A binder for this site on a bacterial type II toxin of the RelE/ParE family has to satisfy two kinds of chemistry at once. The surface offers aromatic and aliphatic side chains that favor burial, but among them lie acids and bases that are costly to take out of water without a polar partner.

Target sequence: MPLSAQRVFKTKWFNKAAQAAGISDAEPHKVARQLMQGLGDDLGGNVWKKRLDQNRKRGIVLNKAGRCWFFVFLFAKSDRDNIDAPELAAFRKLASDFGRCARADLDRLVELKARVEVCHD

Starting minibinder, 71 residues: LDFMQEVYDKMQKFFDDLIEEMKKEGASEESIEKIKRKKKEFNKGFLIAFIKIQREVEKEVEKELKKLGLN

The predicted pose of the binder on its target:
Amino acid sequence: MPLSAQRVFKTKWFNKAAQAAGISDAEPHKVARQLMQGLGDDLGGNVWKKRLDQNRKRGIVLNKAGRCWFFVFLFAKSDRDNIDAPELAAFRKLASDFGRCARADLDRLVELKARVEVCHD
Amino acid sequence: LDFMQEVYDKMQKFFDDLIEEMKKEGASEESIEKIKRKKKEFNKGFLIAFIKIQREVEKEVEKELKKLGLN
Repeated sequence: MPLSAQRVFKTKWFNKAAQAAGISDAEPHKVARQLMQGLGDDLGGNVWKKRLDQNRKRGIVLNKAGRCWFFVFLFAKSDRDNIDAPELAAFRKLASDFGRCARADLDRLVELKARVEVCHD
Repeated sequence: LDFMQEVYDKMQKFFDDLIEEMKKEGASEESIEKIKRKKKEFNKGFLIAFIKIQREVEKEVEKELKKLGLN
């Protein structure tokens, strides 16, 4: 993989939620490009929050090494309050777990359908 | 983790359907708000539990991939 190339992934949970909300892969891909540029709500610890679905939804996105983005949780403000401190701490620990995954392991995870890769371009 | 997502989705539908039925039945604003709060409490508790389970899954996956890498 080229050093500058990004890889964008969805967890199964995010993927199903996005399908239900009618959110196409074009949106995660766009959001990942913006996050690559540092444009988003940086919550620290490789955890980011971004608006999706015409600002109706929020997505929690985890970062690995600045180039791999994992969309892991999708919520509407009507369904819950914003992410609180205990939840953020849990997401930061999850981000650390995701960050330990080697590139070859990511390919295997996609093959096993544990992750859904967003292929664009 | 698929089972947990199914539970989450069903609970969202359960709460949403209940709220709509309460509105149709003329329930008070206070009663409807109480149910909305219970939905939010469920969603908060669910998220923490889901993250904990996902982390356990990631740990098991890491162990299995490491074993394969040693072979």

Nothing here is measured: all structures and effects on binding are a model's predictions. The binder faces the toxin with two helices, and each step makes substitutions in the best design so far.

## Step 1: R55G

What happens when R55G removes a side chain from the binder's second helix?

Result: The modelled interface deteriorates sharply. Binder R55 lies against target K93 and L94 and forms a salt bridge with D97, although it also brings its positive charge close to that of K93. The variant has no reliable predicted placement, so its contacts are unknown. Glycine cannot supply the packing or the charge, and it may also loosen the helix. The starting design stays.

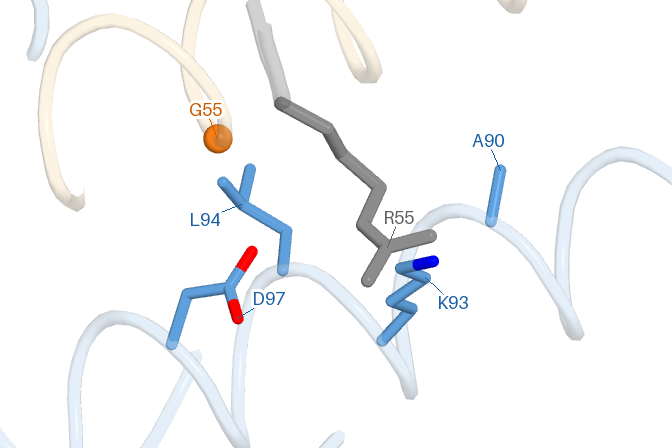
R55G, with the old residue in gray, the new one in orange, and target A90, K93, L94 and D97 in blue. Here and below, any dashes link polar atoms that lie close in one sampled model; the text goes by what most predictions agree on, which may be fewer bonds.

## Step 2: R55W

How does a large aromatic group, R55W, fare at the same position?

Result: Again the modelled interface deteriorates greatly, and R55 is kept. The binder cannot be placed with confidence. Tryptophan could in principle cover target L94, but it has no charge to offer D97, which suggests that bulk alone does not replace arginine.

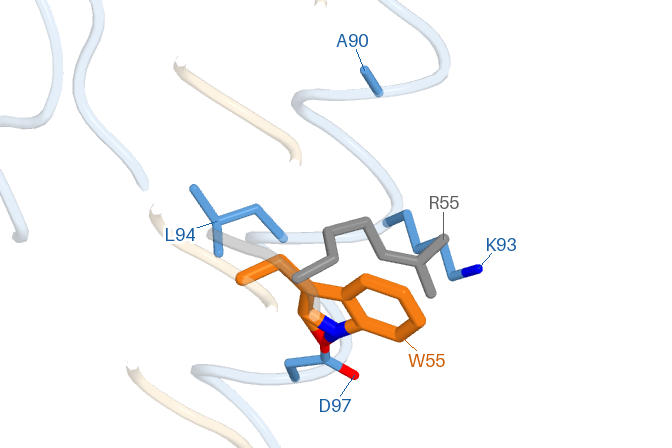
R55W beside target A90, K93, L94 and D97.

## Step 3: Y8I/K44V/E58I

What follows when Y8I/K44V/E58I puts branched hydrophobic residues on both helices?

Result: The modelled interface deteriorates severely, and all three are discarded. In the starting design, binder Y8 on the first helix rests on target W13. On the second, K44 pairs with target D84, while E58 touches target F98 and pairs with R115. No dependable pose emerges for the variant. Losing an aromatic ring and the charges behind those salt bridges is a plausible cause, but the individual costs cannot be separated.

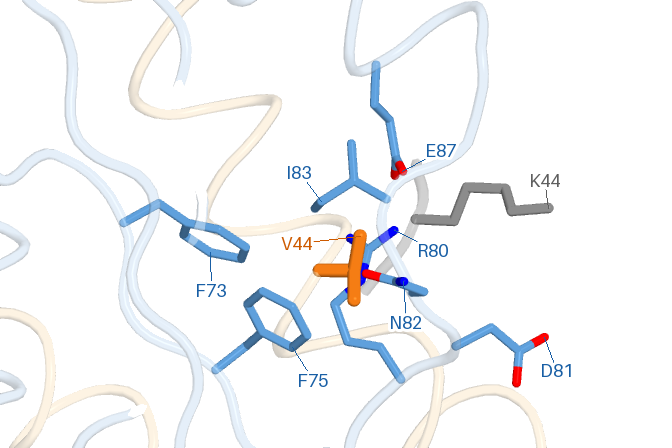
K44V, overlaid on the earlier design's pose, with target residues including R80, D81, I83 and E87.

## Step 4: I48N/R55Q

What do two neutral amides, I48N/R55Q, do on the second helix?

Result: The modelled interface deteriorates by a wide margin, so neither is retained. Binder I48 originally leans on target E87, and R55 pairs with target D97. The variant's position is uncertain. Asparagine offers less nonpolar surface than isoleucine, and glutamine cannot form a salt bridge, so either or both could be responsible.

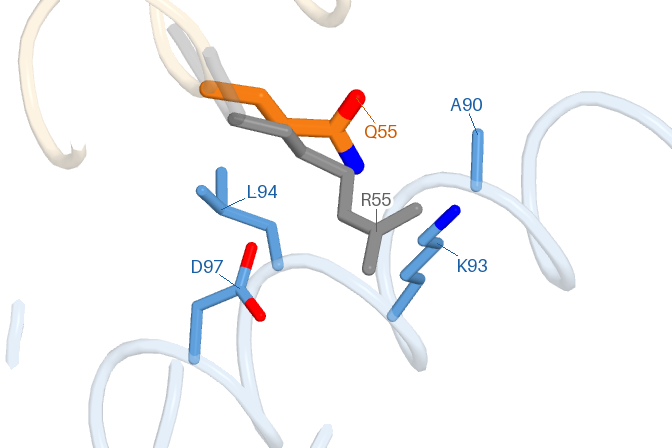
R55Q near target A90, K93, L94 and D97.

## Step 5: L47R

How does the site respond to a positive charge midway along the second helix, L47R?

Result: The modelled interface deteriorates steeply, and leucine stays. Binder L47 sits among target W13, F73, E87 and F91. Although E87 might seem a partner for arginine, no trustworthy arrangement is predicted. A long, charged side chain probably fits poorly in these largely aromatic surroundings.

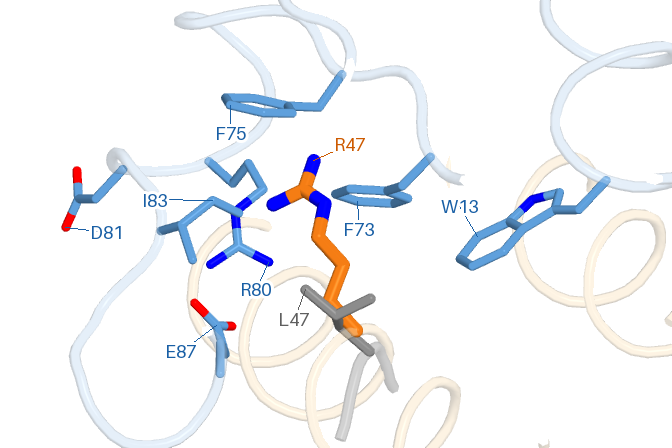
L47R, overlaid on the earlier design's pose, with target residues including W13, F73, F75, R80 and E87.

## Step 6: E6N

What is the effect of E6N, which shortens and neutralizes an acid on the first helix?

Result: The modelled interface is essentially unchanged, and the substitution is not adopted. Binder E6 only grazes target K16, whereas N6 makes a hydrogen bond to it. Such a bond at the rim competes with water, which may be why it brings no clear gain.

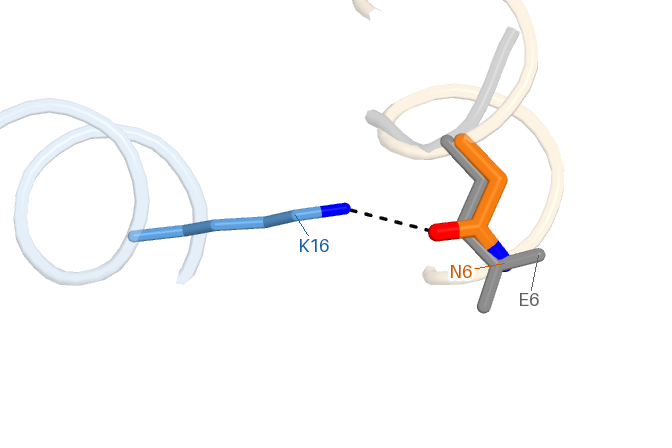
E6N next to target K16.

## Step 7: K39R/R55D

What comes of K39R/R55D, which conserves one charge on the second helix and reverses another?

Result: The modelled interface deteriorates drastically, and the starting design stands. Binder K39 originally forms a salt bridge with target D79, as R55 does with D97. The variant yields no credible pose. Aspartate at binder position 55 would be expected to repel target D97, though a cost from K39R cannot be excluded.

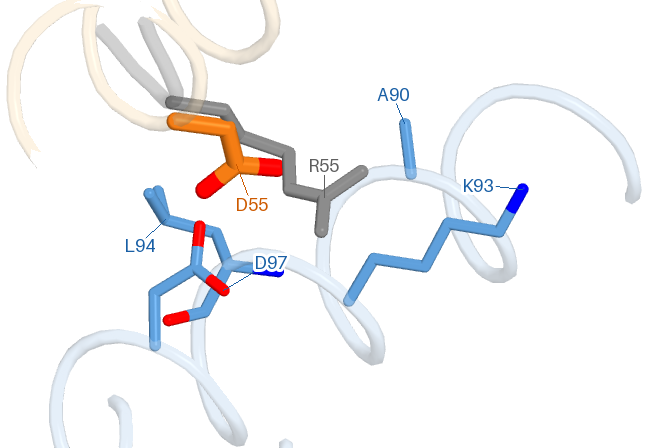
R55D, overlaid on the earlier design's pose, with target A90, K93, L94 and D97.

## Step 8: R55K

How does R55K, an exchange of one base for another, compare?

Result: Even with the charge preserved, the modelled interface deteriorates sharply, and R55 remains. The lysine variant cannot be positioned reliably. Arginine reaches farther, and its flat guanidinium group can donate hydrogen bonds in several directions. That geometry may be what lets it lie across target K93 and L94 while meeting D97.

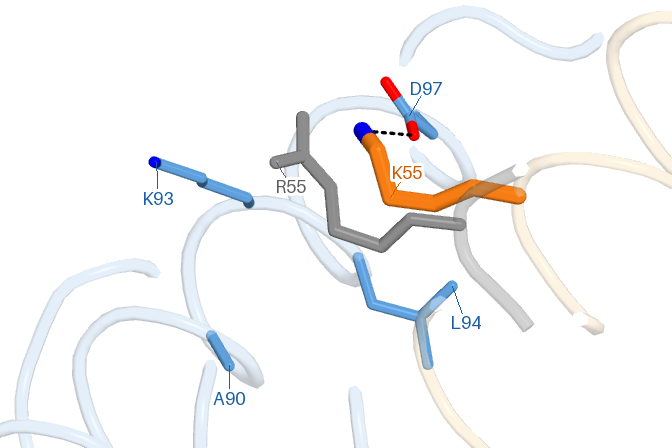
R55K alongside target A90, K93, L94 and D97.

## Step 9: I48V

What does trimming one carbon from the second helix with I48V do?

Result: The modelled interface deteriorates, though less than with the substitutions at position 55, and I48 is kept. Isoleucine rests against target E87, while the valine variant has no well-defined placement. Valine may be too short to cover the nonpolar stem of that glutamate.

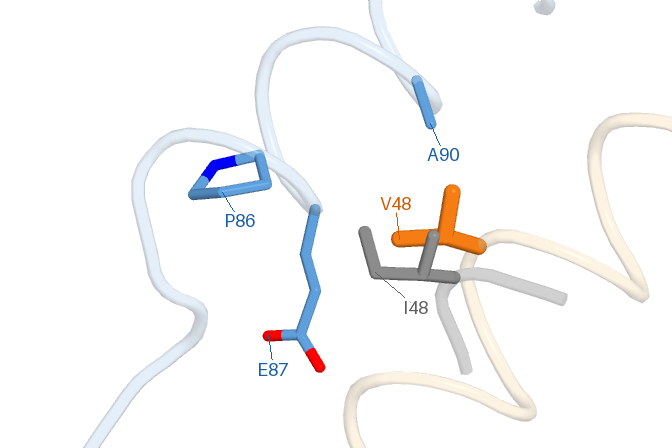
I48V with target P86, E87 and A90.

## Step 10: Q12N/Q54E/E58Q

What happens when Q12N/Q54E/E58Q shortens an amide on the first helix and moves an acid one turn along the second?

Result: The modelled interface improves, and this becomes the best design so far. Binder N12, like Q12, only brushes target D79, and E54 keeps the contact of Q54 with target L94. Binder Q58 still touches target F98, replaces the salt bridge to R115 with a hydrogen bond, and now also meets D97. Elsewhere, binder D9 loses its salt bridge to target K16. A neutral residue may sit more easily beside the acidic D97, but no variant tests E58Q alone.

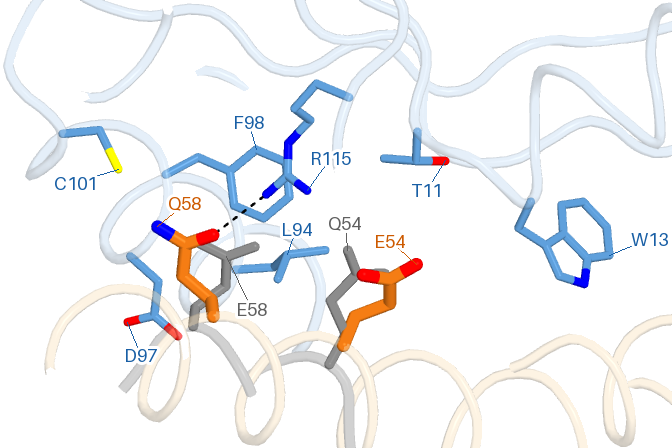
Q54E and E58Q amid target residues including L94, D97, F98 and R115.

## Step 11: E54P/L65M

How does the second helix take E54P/L65M?

Result: The modelled interface deteriorates heavily, so the step 10 design stays. There, binder E54 contacts target L94, and L65 lies against target D105, R108 and L109. The variant gives no convincing pose. Proline lacks a backbone amide hydrogen and tends to disrupt the interior of a helix, making it the likelier cause, although the effect of methionine is not isolated.

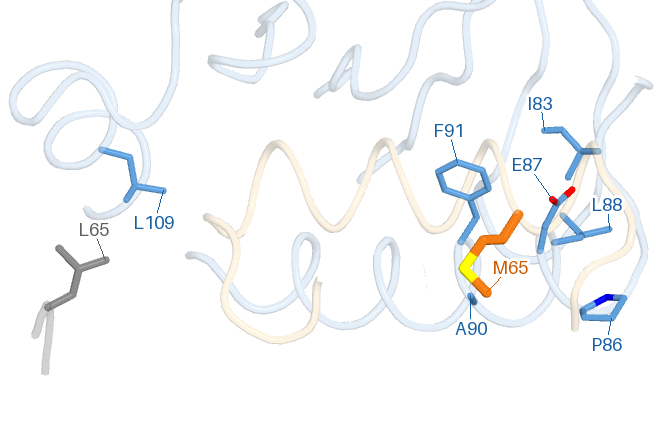
L65M, overlaid on the earlier design's pose, with target residues including E87, A90, F91 and L109.

## Step 12: F3N/L47T

What follows from F3N/L47T, which replaces two hydrophobic residues with smaller polar ones?

Result: With this pair the modelled interface improves, and both are carried forward. Binder position 3, in the opening loop, has no persistent target contact before or after. T47 keeps leucine's contacts with target F73, E87 and F91 and adds a hydrogen bond to R80, while binder F46 gains contact with target F73. Threonine seems compatible with this border between aromatic and charged residues, but the gain belongs to the pair.

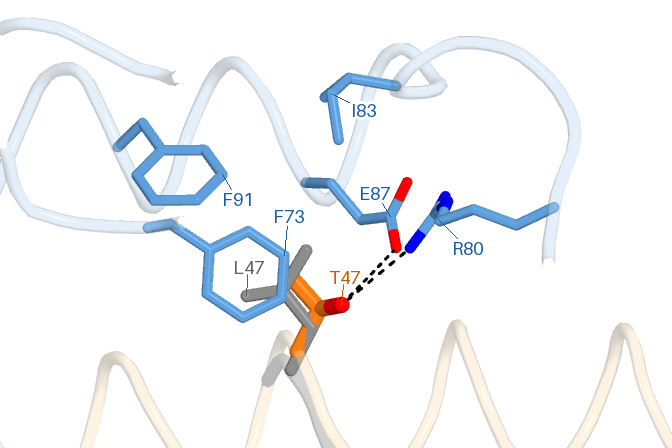
L47T among target F73, R80, I83, E87 and F91.

## Step 13: Q5P

What does a proline near the start of the first helix, Q5P, do?

Result: The modelled interface improves, and P5 joins the best design so far. Binder Q5 touches target W13 and A17, and proline touches K16 as well. Binder M4 now reaches target W13, and Y8 reaches F73 and F75. In exchange, binder K39 and N43 lose hydrogen bonds to the target backbone, and K40 loses its salt bridge to target D81. Proline is usually well tolerated in a helix's first turn, and here it may settle the helix against the aromatic patch.

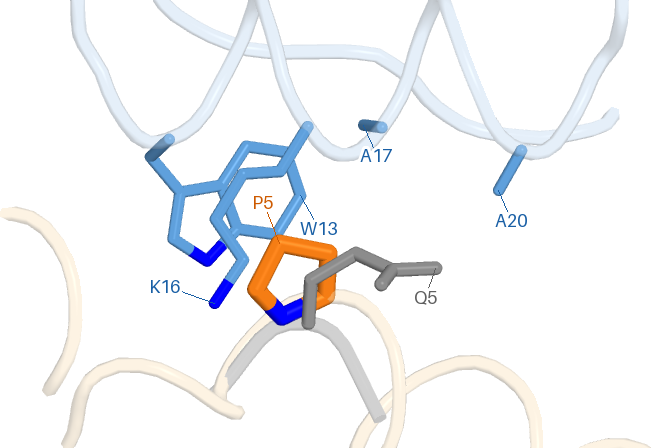
Q5P facing target W13, K16, A17 and A20.

## Step 14: T47L

What happens when T47L restores the original leucine?

Result: The modelled interface holds about level, and T47 stays. In the best design so far, threonine makes hydrogen bonds to target R80 and E87. Leucine gives these up, keeps touching E87 and F91, and adds F73. Binder Y8 loses contact with target F75, and K44 no longer lies against target D84 and E87. Both residues appear to suit position 47, which cautions against crediting step 12 to threonine alone.

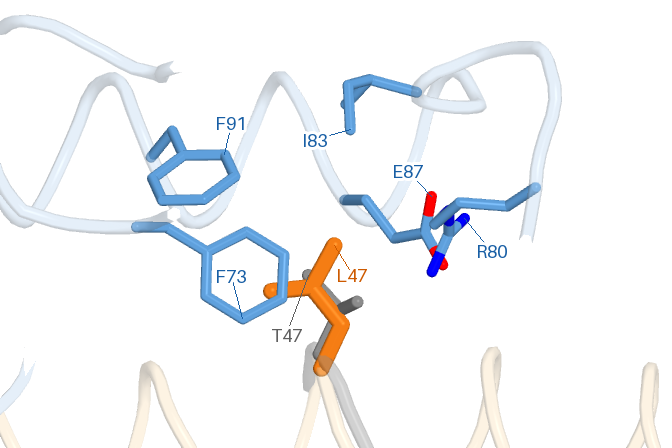
T47L among target F73, R80, I83, E87 and F91.

## Step 15: P5I/N12W/E62Q

How does P5I/N12W/E62Q fare, with more bulk on the first helix and one less acid on the second?

Result: The modelled interface deteriorates greatly, and none is kept. Binder I5 contacts target K12, W13 and K16 but leaves A17. W12 touches target D79 without the hydrogen bond that N12 now makes. Q62 trades a salt bridge with target R100 for hydrogen bonds to its backbone and to D105.

Binder D2 and D9 gain salt bridges to target K12 and K16, but M4 loses target W13, and Y8 loses F73 and F75. Those aromatic contacts arrive with P5 in step 13 and may matter more than the new charge pairs, though any of the three substitutions could contribute.

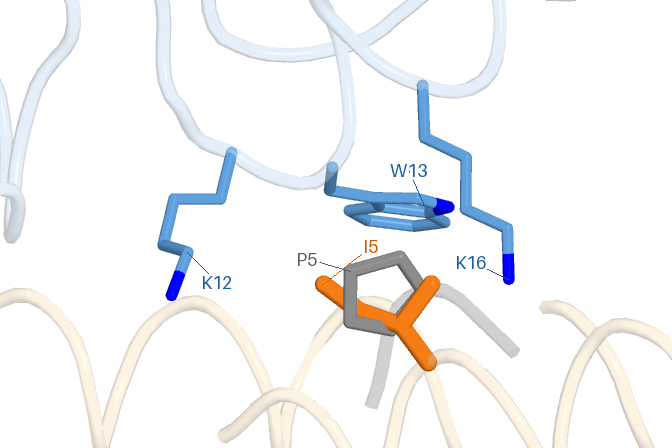
P5I, with the old binder overlaid on the new pose, near target K12, W13 and K16.

## Step 16: K39H/Q58H

What do two histidines, K39H/Q58H, do on the second helix?

Result: The modelled interface deteriorates, and both are dropped. Binder H39 loses lysine's salt bridge to target D79 and finds no lasting partner. H58 leaves target F98 and R115, instead touching D97 and C101 and making a hydrogen bond to the D97 backbone. Elsewhere, binder Y8, I48 and L65 lose contact with target F75, E87 and L109, respectively. New contacts with target T11 and K12 apparently do not compensate, and the two substitutions cannot be judged separately.

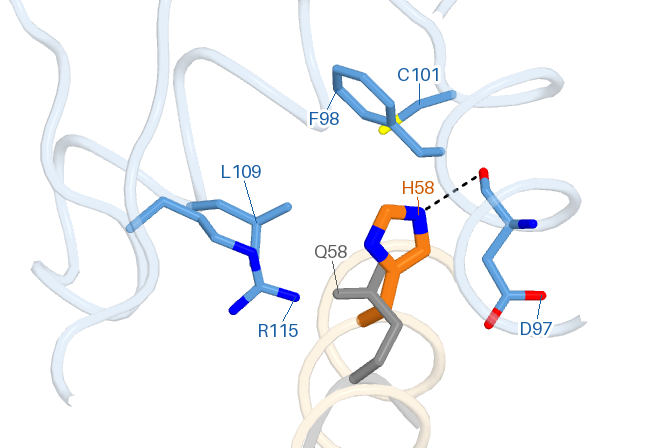
Q58H with target D97, F98, C101, L109 and R115.

## The final design

The best design overall comes from step 13 and carries F3N/Q5P/Q12N/L47T/Q54E/E58Q. Its modelled interface improves greatly on that of the starting design and is predicted with confidence.

Final sequence: LDNMPEVYDKMNKFFDDLIEEMKKEGASEESIEKIKRKKKEFNKGFTIAFIKIEREVQKEVEKELKKLGLN

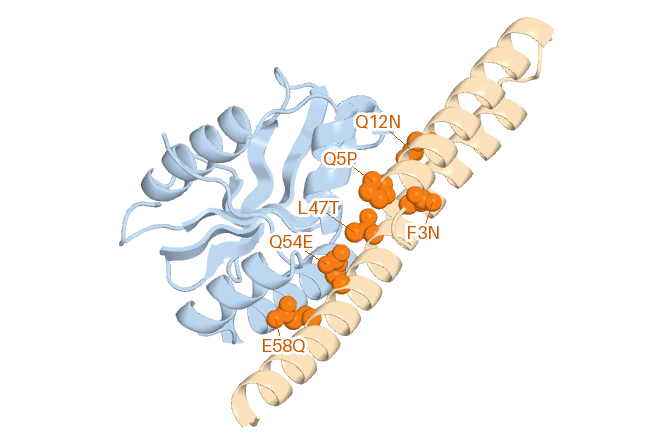
The final complex, with the target in pale blue, the binder in pale orange, and side chains that differ from the start as orange spheres.

## What this target wants

The predictions favor nonpolar cover for target W13, F73 and F75, supplied by binder M4, P5, Y8, F46 and F50. Binder I51 extends that cover to target A90 and F91, and V61 and L65 to L109. Of these residues, only P5 is supported by a substitution made alone. Binder position 47 accepts threonine or leucine, and position 48 prefers isoleucine to valine.

Among the polar contacts, the clearest predicted preference is arginine at binder position 55, facing target D97. The favored design also sets binder N12 and K39 against target D79, K44 against D84, E62 against R100, and a neutral Q58 against F98 and R115, although these are only ever varied in combination.

The predictions argue against replacing R55, even with lysine, or placing arginine at position 47. Less directly, they disfavor proline within the second helix and trading aromatic packing for salt bridges at the rim.